Mutational analysis of a minibinder against a bacterial isochorismatase-like protein

The starting design was an 87-residue minibinder that rested its second and third helices against a helix and several neighbouring loops of the target, a bacterial isochorismatase-like domain-containing protein. All structures and binding outcomes reported here were computed, and none was measured experimentally.

Target sequence: MARKLRIPSRYYRSLPIDQTGYETEMLELDADRTAFVGMHCWNIGMPDGPEIDVNYCVGMGFPQALAEAARIVNEKIRPAMDAARAANVLVAHVESATIAAKHPEAQQYLDPPPLPSAMPPRAEVVPGYRASIVARSHGLNYATQSPYARMDRAEVVMPLPGEPFVYETTQFGRALRFHGIENLIYSGFATDMCILRAPGGVEPMAPYGYRIFLMRDATVGVELPDTFDERIATRWGIAYFEAHYGNTITCEDFINACEEIR

Starting design: GPLADEAIEELTEFLEKPKDPAAHTIIARLLNNFINNVEEAEESDDPEANIEAALAVLIENLQFAHDKFFTNEDDKALLQRVIDAIQ

The interface centred on target F178, which was surrounded by binder I26, L30, N61, F64, A65 and F69. Next to it, target H179 formed hydrogen bonds with binder R29 and N33. Further along helix 2, binder N32, N36, N37 and E40 made polar contacts with the target loop carrying D32 and R33, while helix 3 met target Q108, Y109 and D111. This design was the first baseline, meaning the best design so far, from which each variant was made and against which it was compared.

Design 1. I26→E and N33→E changed two residues of helix 2. I26 had touched target G162 and F178, and N33 had hydrogen-bonded to the backbone of target H179. Computed binding went down sharply, and the binder could not be placed reliably. A charge beside an aromatic ring and the loss of a hydrogen-bond donor were both plausible causes.

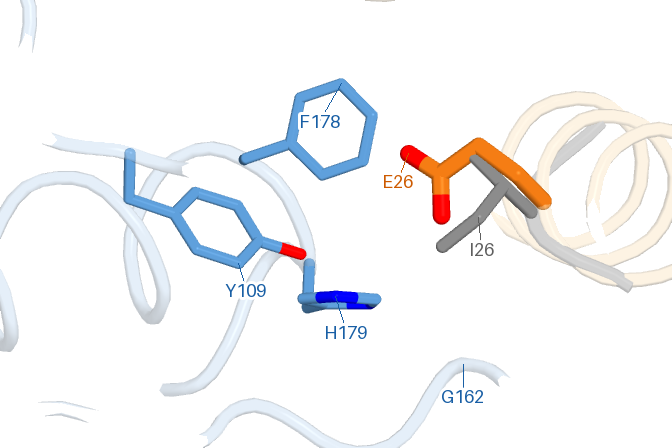
I26→E overlaid on the baseline pose near target Y109, G162, F178 and H179, with the old side chain gray, the new one orange and target residues blue. Each close-up shows one of several predicted models, with close polar atoms joined by dashes; the description keeps to bonds found in a majority of the models.

Design 2. R29→H was combined with E40→D. R29 had lain against target L90 and H179, hydrogen-bonding to the latter's backbone and side chain, and E40 had formed a salt bridge with target R33. The pair was predicted to destabilize the complex severely, leaving no dependable binding mode. Both replacements were shorter and may have fallen short of their partners.

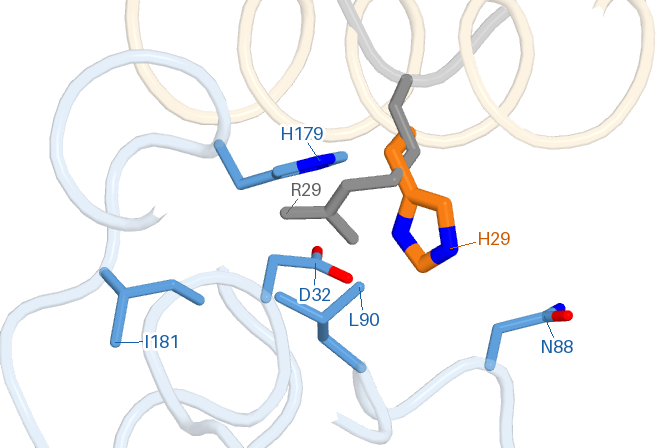
R29→H with target D32, N88, L90, H179 and I181.

Design 3. F64→Y added a hydroxyl to a helix 3 ring that had contacted target Y109, R174 and F178. The modelled interaction got stronger, and this design became the baseline. Y64 kept those neighbours and also reached target D111. Tyrosine probably suited the boundary between aromatic and charged target residues, preserving the ring packing while offering a polar tip to the aspartate.

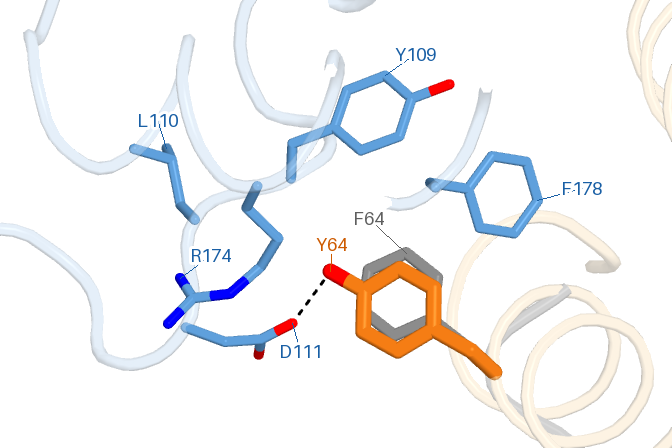
F64→Y among target Y109, L110, D111, R174 and F178.

Design 4. R29→M replaced the arginine that had engaged target L90 and H179. The mutation was predicted to diminish binding greatly, and the binder's position became uncertain. Methionine is long and flexible but lacks arginine's charge and hydrogen-bond donors, which suggested that nonpolar contact alone was insufficient here.

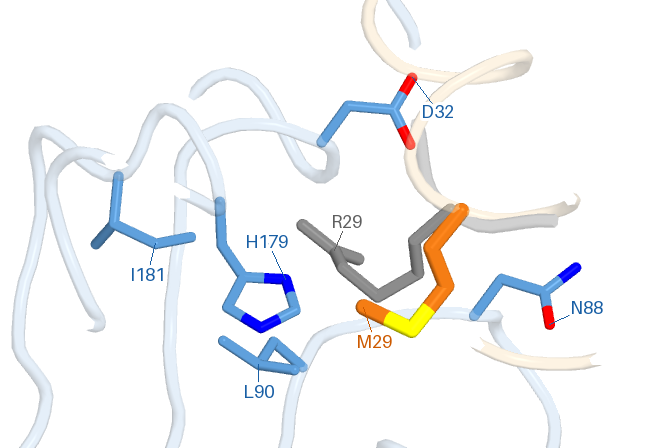
R29→M overlaid on the baseline pose, with target D32, N88, L90, H179 and I181.

Design 5. R29→S put a small polar residue at the same site beside target L90 and H179. Computed binding went down, though less than with methionine. S29 still touched and hydrogen-bonded to target H179 but did not reach L90. Binder N32 and N36 lost their hydrogen bonds to target D32, although N32 stayed in contact, and binder N37 lost its bond to target R33. Serine apparently preserved the local polar contacts while supporting the rest of helix 2 less well.

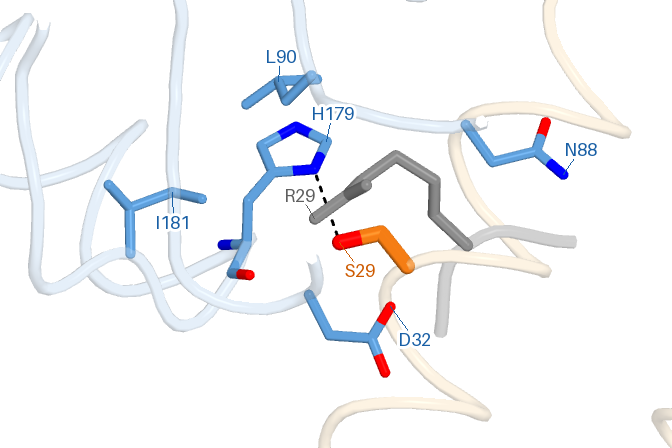
R29→S near target D32, N88, L90, H179 and I181.

Design 6. L30→Y enlarged a helix 2 residue that had rested against target F178. The modelled interaction became much weaker, with no well-defined arrangement of the two chains. The closely surrounded target ring probably left too little room for a rigid tyrosine and its hydroxyl.

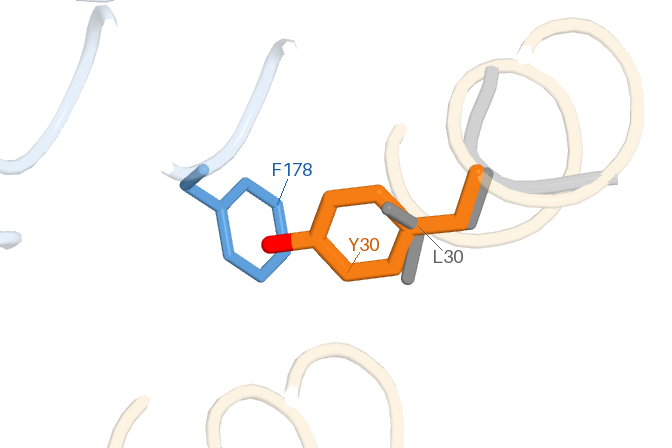
L30→Y overlaid on the baseline pose beside target F178.

Design 7. P21→S and Y64→V were made together. P21 had contacted target P161, and Y64 had contacted target Y109, D111, R174 and F178. Computed binding fell steeply. S21 only grazed its partner, V64 made no consistent target contact, and binder K68 lost its salt bridge to target D111. New hydrogen bonds, from binder R29 to the target D32 backbone and from the binder F69 backbone to target Q108, did not compensate. Valine was probably too short to replace the ring, although the serine may also have contributed.

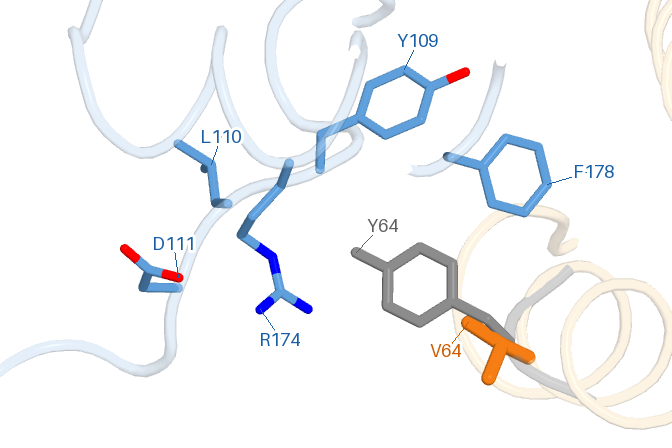
Y64→V with target Y109, L110, D111, R174 and F178.

Design 8. Y64→W introduced a larger ring system where tyrosine had met target Y109, D111, R174 and F178. This was predicted to destabilize the complex greatly, and no reliable placement emerged. Aromatic character alone seemed insufficient, perhaps because the wider indole did not fit a space that accommodated phenylalanine and tyrosine.

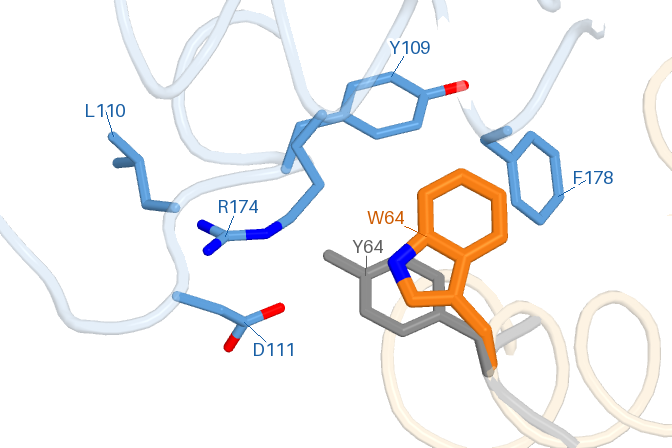
Y64→W overlaid on the baseline pose, with target Y109, L110, D111, R174 and F178.

Design 9. F69→Y added a hydroxyl to the helix 3 ring that had touched target Q108, Y109 and F178. Predicted binding was greatly diminished, and the contacts could not be assigned with confidence. In contrast to position 64, this site may have offered the hydroxyl neither space nor a polar partner.

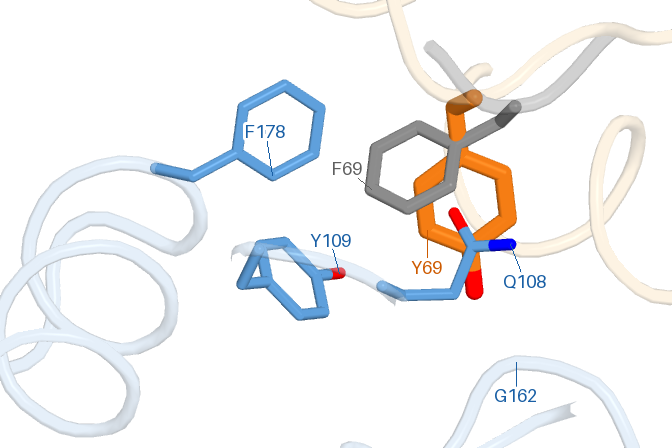
F69→Y beside target Q108, Y109, G162 and F178.

Design 10. R29→N and F69→K altered both contact helices. R29 had engaged target L90 and H179, while F69 had lain against target Q108, Y109 and F178. The modelled interaction got far weaker and had no trustworthy geometry. Asparagine's shorter reach, a lysine charge among aromatic rings, or both could have been responsible.

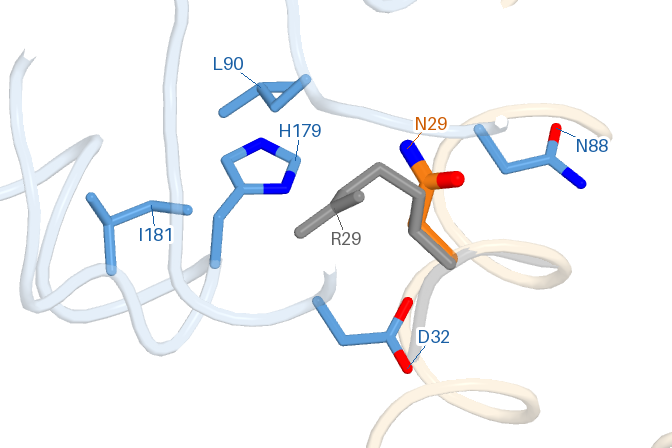
R29→N overlaid on the baseline pose, with target D32, N88, L90, H179 and I181.

Design 11. E40→S removed the salt-bridge partner of target R33, and F69→Y again modified the ring beside target Q108, Y109 and F178. A large drop in computed binding followed, with the binder's placement unresolved. Because F69→Y had done the same alone, the design revealed little about position 40.

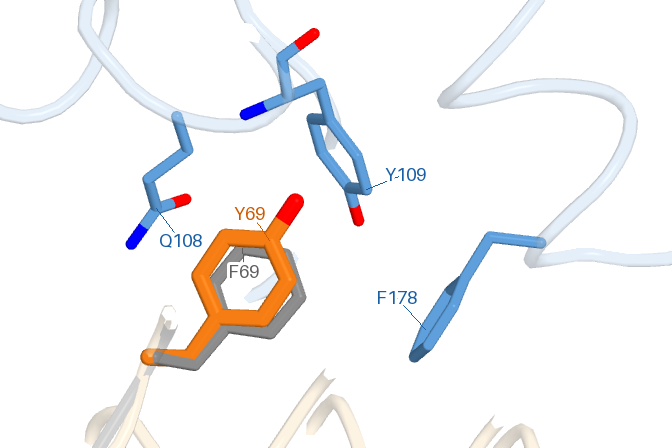
F69→Y overlaid on the baseline pose, with target Q108, Y109 and F178.

Design 12. Y64→H substituted a smaller, more polar ring for the one contacting target Y109, D111, R174 and F178. The complex was predicted to be much less stable, and its arrangement was uncertain. Histidine probably offered too little hydrophobic surface for the target's aromatic residues and lacked tyrosine's reach.

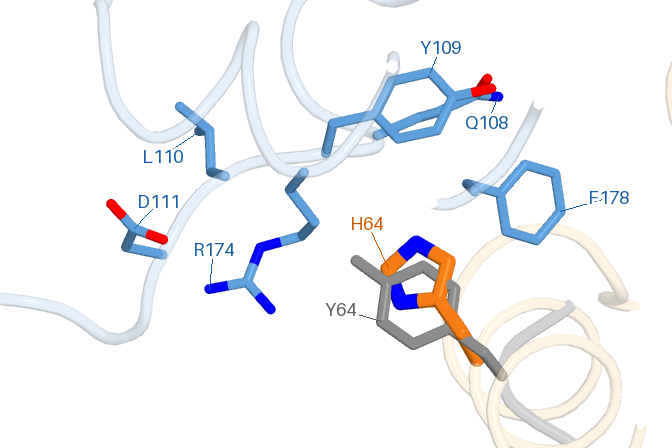
Y64→H among target Q108, Y109, L110, D111, R174 and F178.

Design 13. K68→R exchanged one positive side chain for another at the salt bridge with target D111. Computed binding was essentially unchanged, so the baseline kept lysine. R68 made the same contact and salt bridge, suggesting that either long cationic side chain could serve this aspartate.

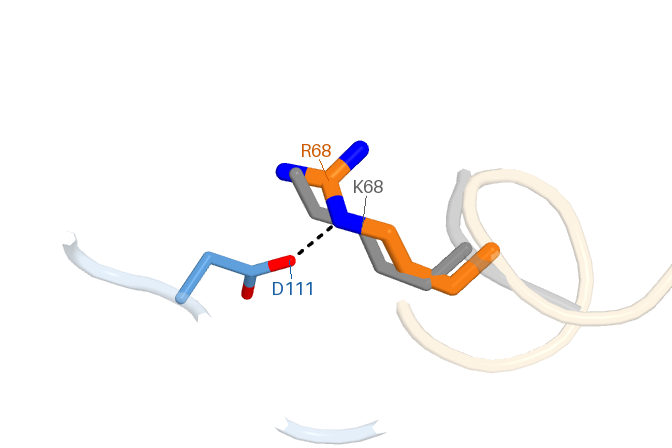
K68→R beside target D111.

Design 14. E52→M and N61→D both lay in helix 3. E52 had made no persistent contact with the target, whereas N61 had touched target F178. The modelled interaction weakened greatly, and no credible binding mode remained. A negative charge against the central phenylalanine seemed the likelier cause, but an indirect effect of M52 could not be excluded.

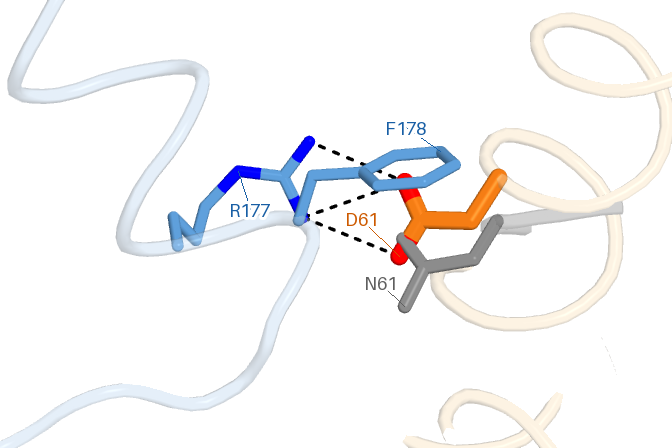
N61→D near target R177 and F178.

Design 15. P21→L and F69→L introduced two leucines. P21 had touched target P161, and F69 had touched target Q108, Y109 and F178. Together they were predicted to boost binding greatly, and both joined Y64 in the new baseline. Each leucine retained its predecessor's partners, and the L69 backbone also hydrogen-bonded to target Q108. The smaller residue at 69 may have let helix 3 settle against that loop, while L21 may have covered the target proline better. Neither mutation was tested alone, so their contributions could not be separated.

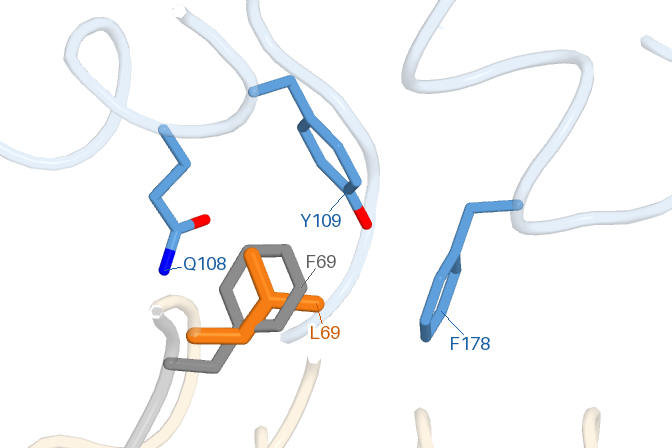
F69→L with target Q108, Y109 and F178.

Design 16. T25→Y and R29→Y placed tyrosines on successive turns of helix 2, where T25 had touched target G162 and R29 had engaged target L90 and H179. Computed binding went far down, and the chains could not be positioned with confidence. Two bulky rings may have crowded the interface, and the arginine's hydrogen bonds may also have been missed.

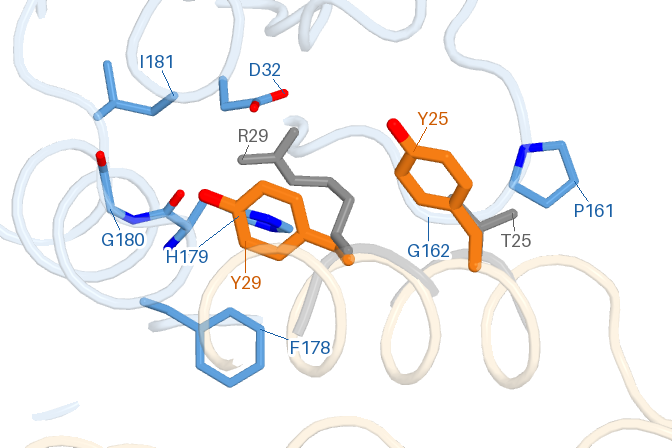
T25→Y and R29→Y overlaid on the baseline pose, with target D32, P161, G162, F178, H179, G180 and I181.

Design 17. I26→L moved the branch point of a side chain that had rested against target F178. The modelled interaction got much weaker. L26 contacted target H179 instead, binder L21 and T25 lost their contacts with target P161 and G162, and binder R29 lost its hydrogen bond to the H179 side chain. Meanwhile, binder R29 and Y64 gained hydrogen bonds to the backbones of target N88 and Y109, respectively, and binder F70 reached target P161. These scattered changes suggested that isoleucine's shape helped to seat the whole binder.

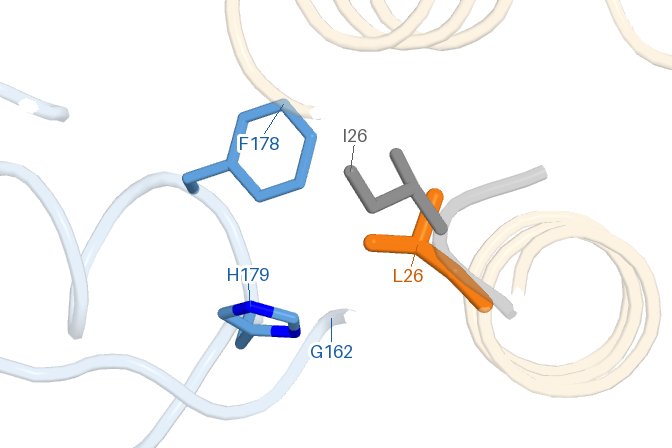
I26→L near target G162, F178 and H179.

The best design overall was design 15, which carried P21→L, F64→Y and F69→L and was predicted to bind far more strongly than the starting design. Its interface was modelled with confidence and included a hydrogen bond between binder Y64 and target D111.

Final design: GPLADEAIEELTEFLEKPKDLAAHTIIARLLNNFINNVEEAEESDDPEANIEAALAVLIENLQYAHDKLFTNEDDKALLQRVIDAIQ

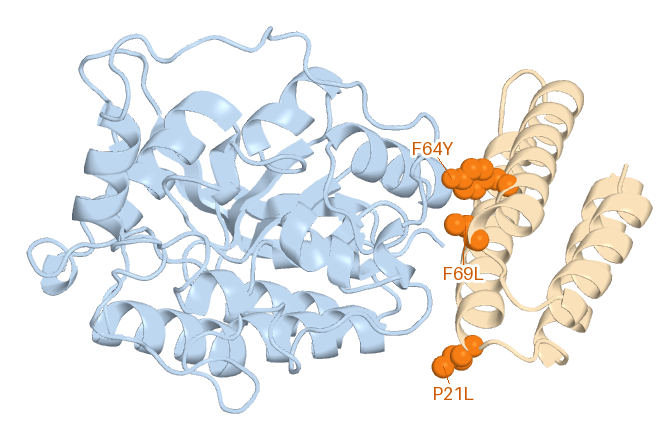
The whole final complex, with the target pale blue, the binder pale orange and the side chains that differ from the start shown as orange spheres.

Taken together, the predictions favored a close-fitting, uncharged enclosure for target F178, built from binder I26, L30, N61, Y64, A65 and L69. Shape mattered alongside hydrophobicity, with isoleucine preferred to leucine at 26 and leucine to tyrosine at 30. Position 64 favored a six-membered aromatic ring, above all tyrosine, which also reached target D111. Leucines at 21, against target P161, and at 69 were favored as a pair.

Around that core, the predictions favored arginine at 29, which combined reach to target L90 with hydrogen bonds to target H179, and accepted lysine or arginine at 68 opposite target D111. The best design also retained binder N33 against the target H179 backbone, N32 and N36 against target D32, and E40 against target R33, although none was tested alone. The changes they argued against were tyrosine at 30 or 69, tryptophan or histidine at 64, and replacement of R29. Charged residues next to target F178 also appeared unfavorable, though that evidence came only from paired mutations.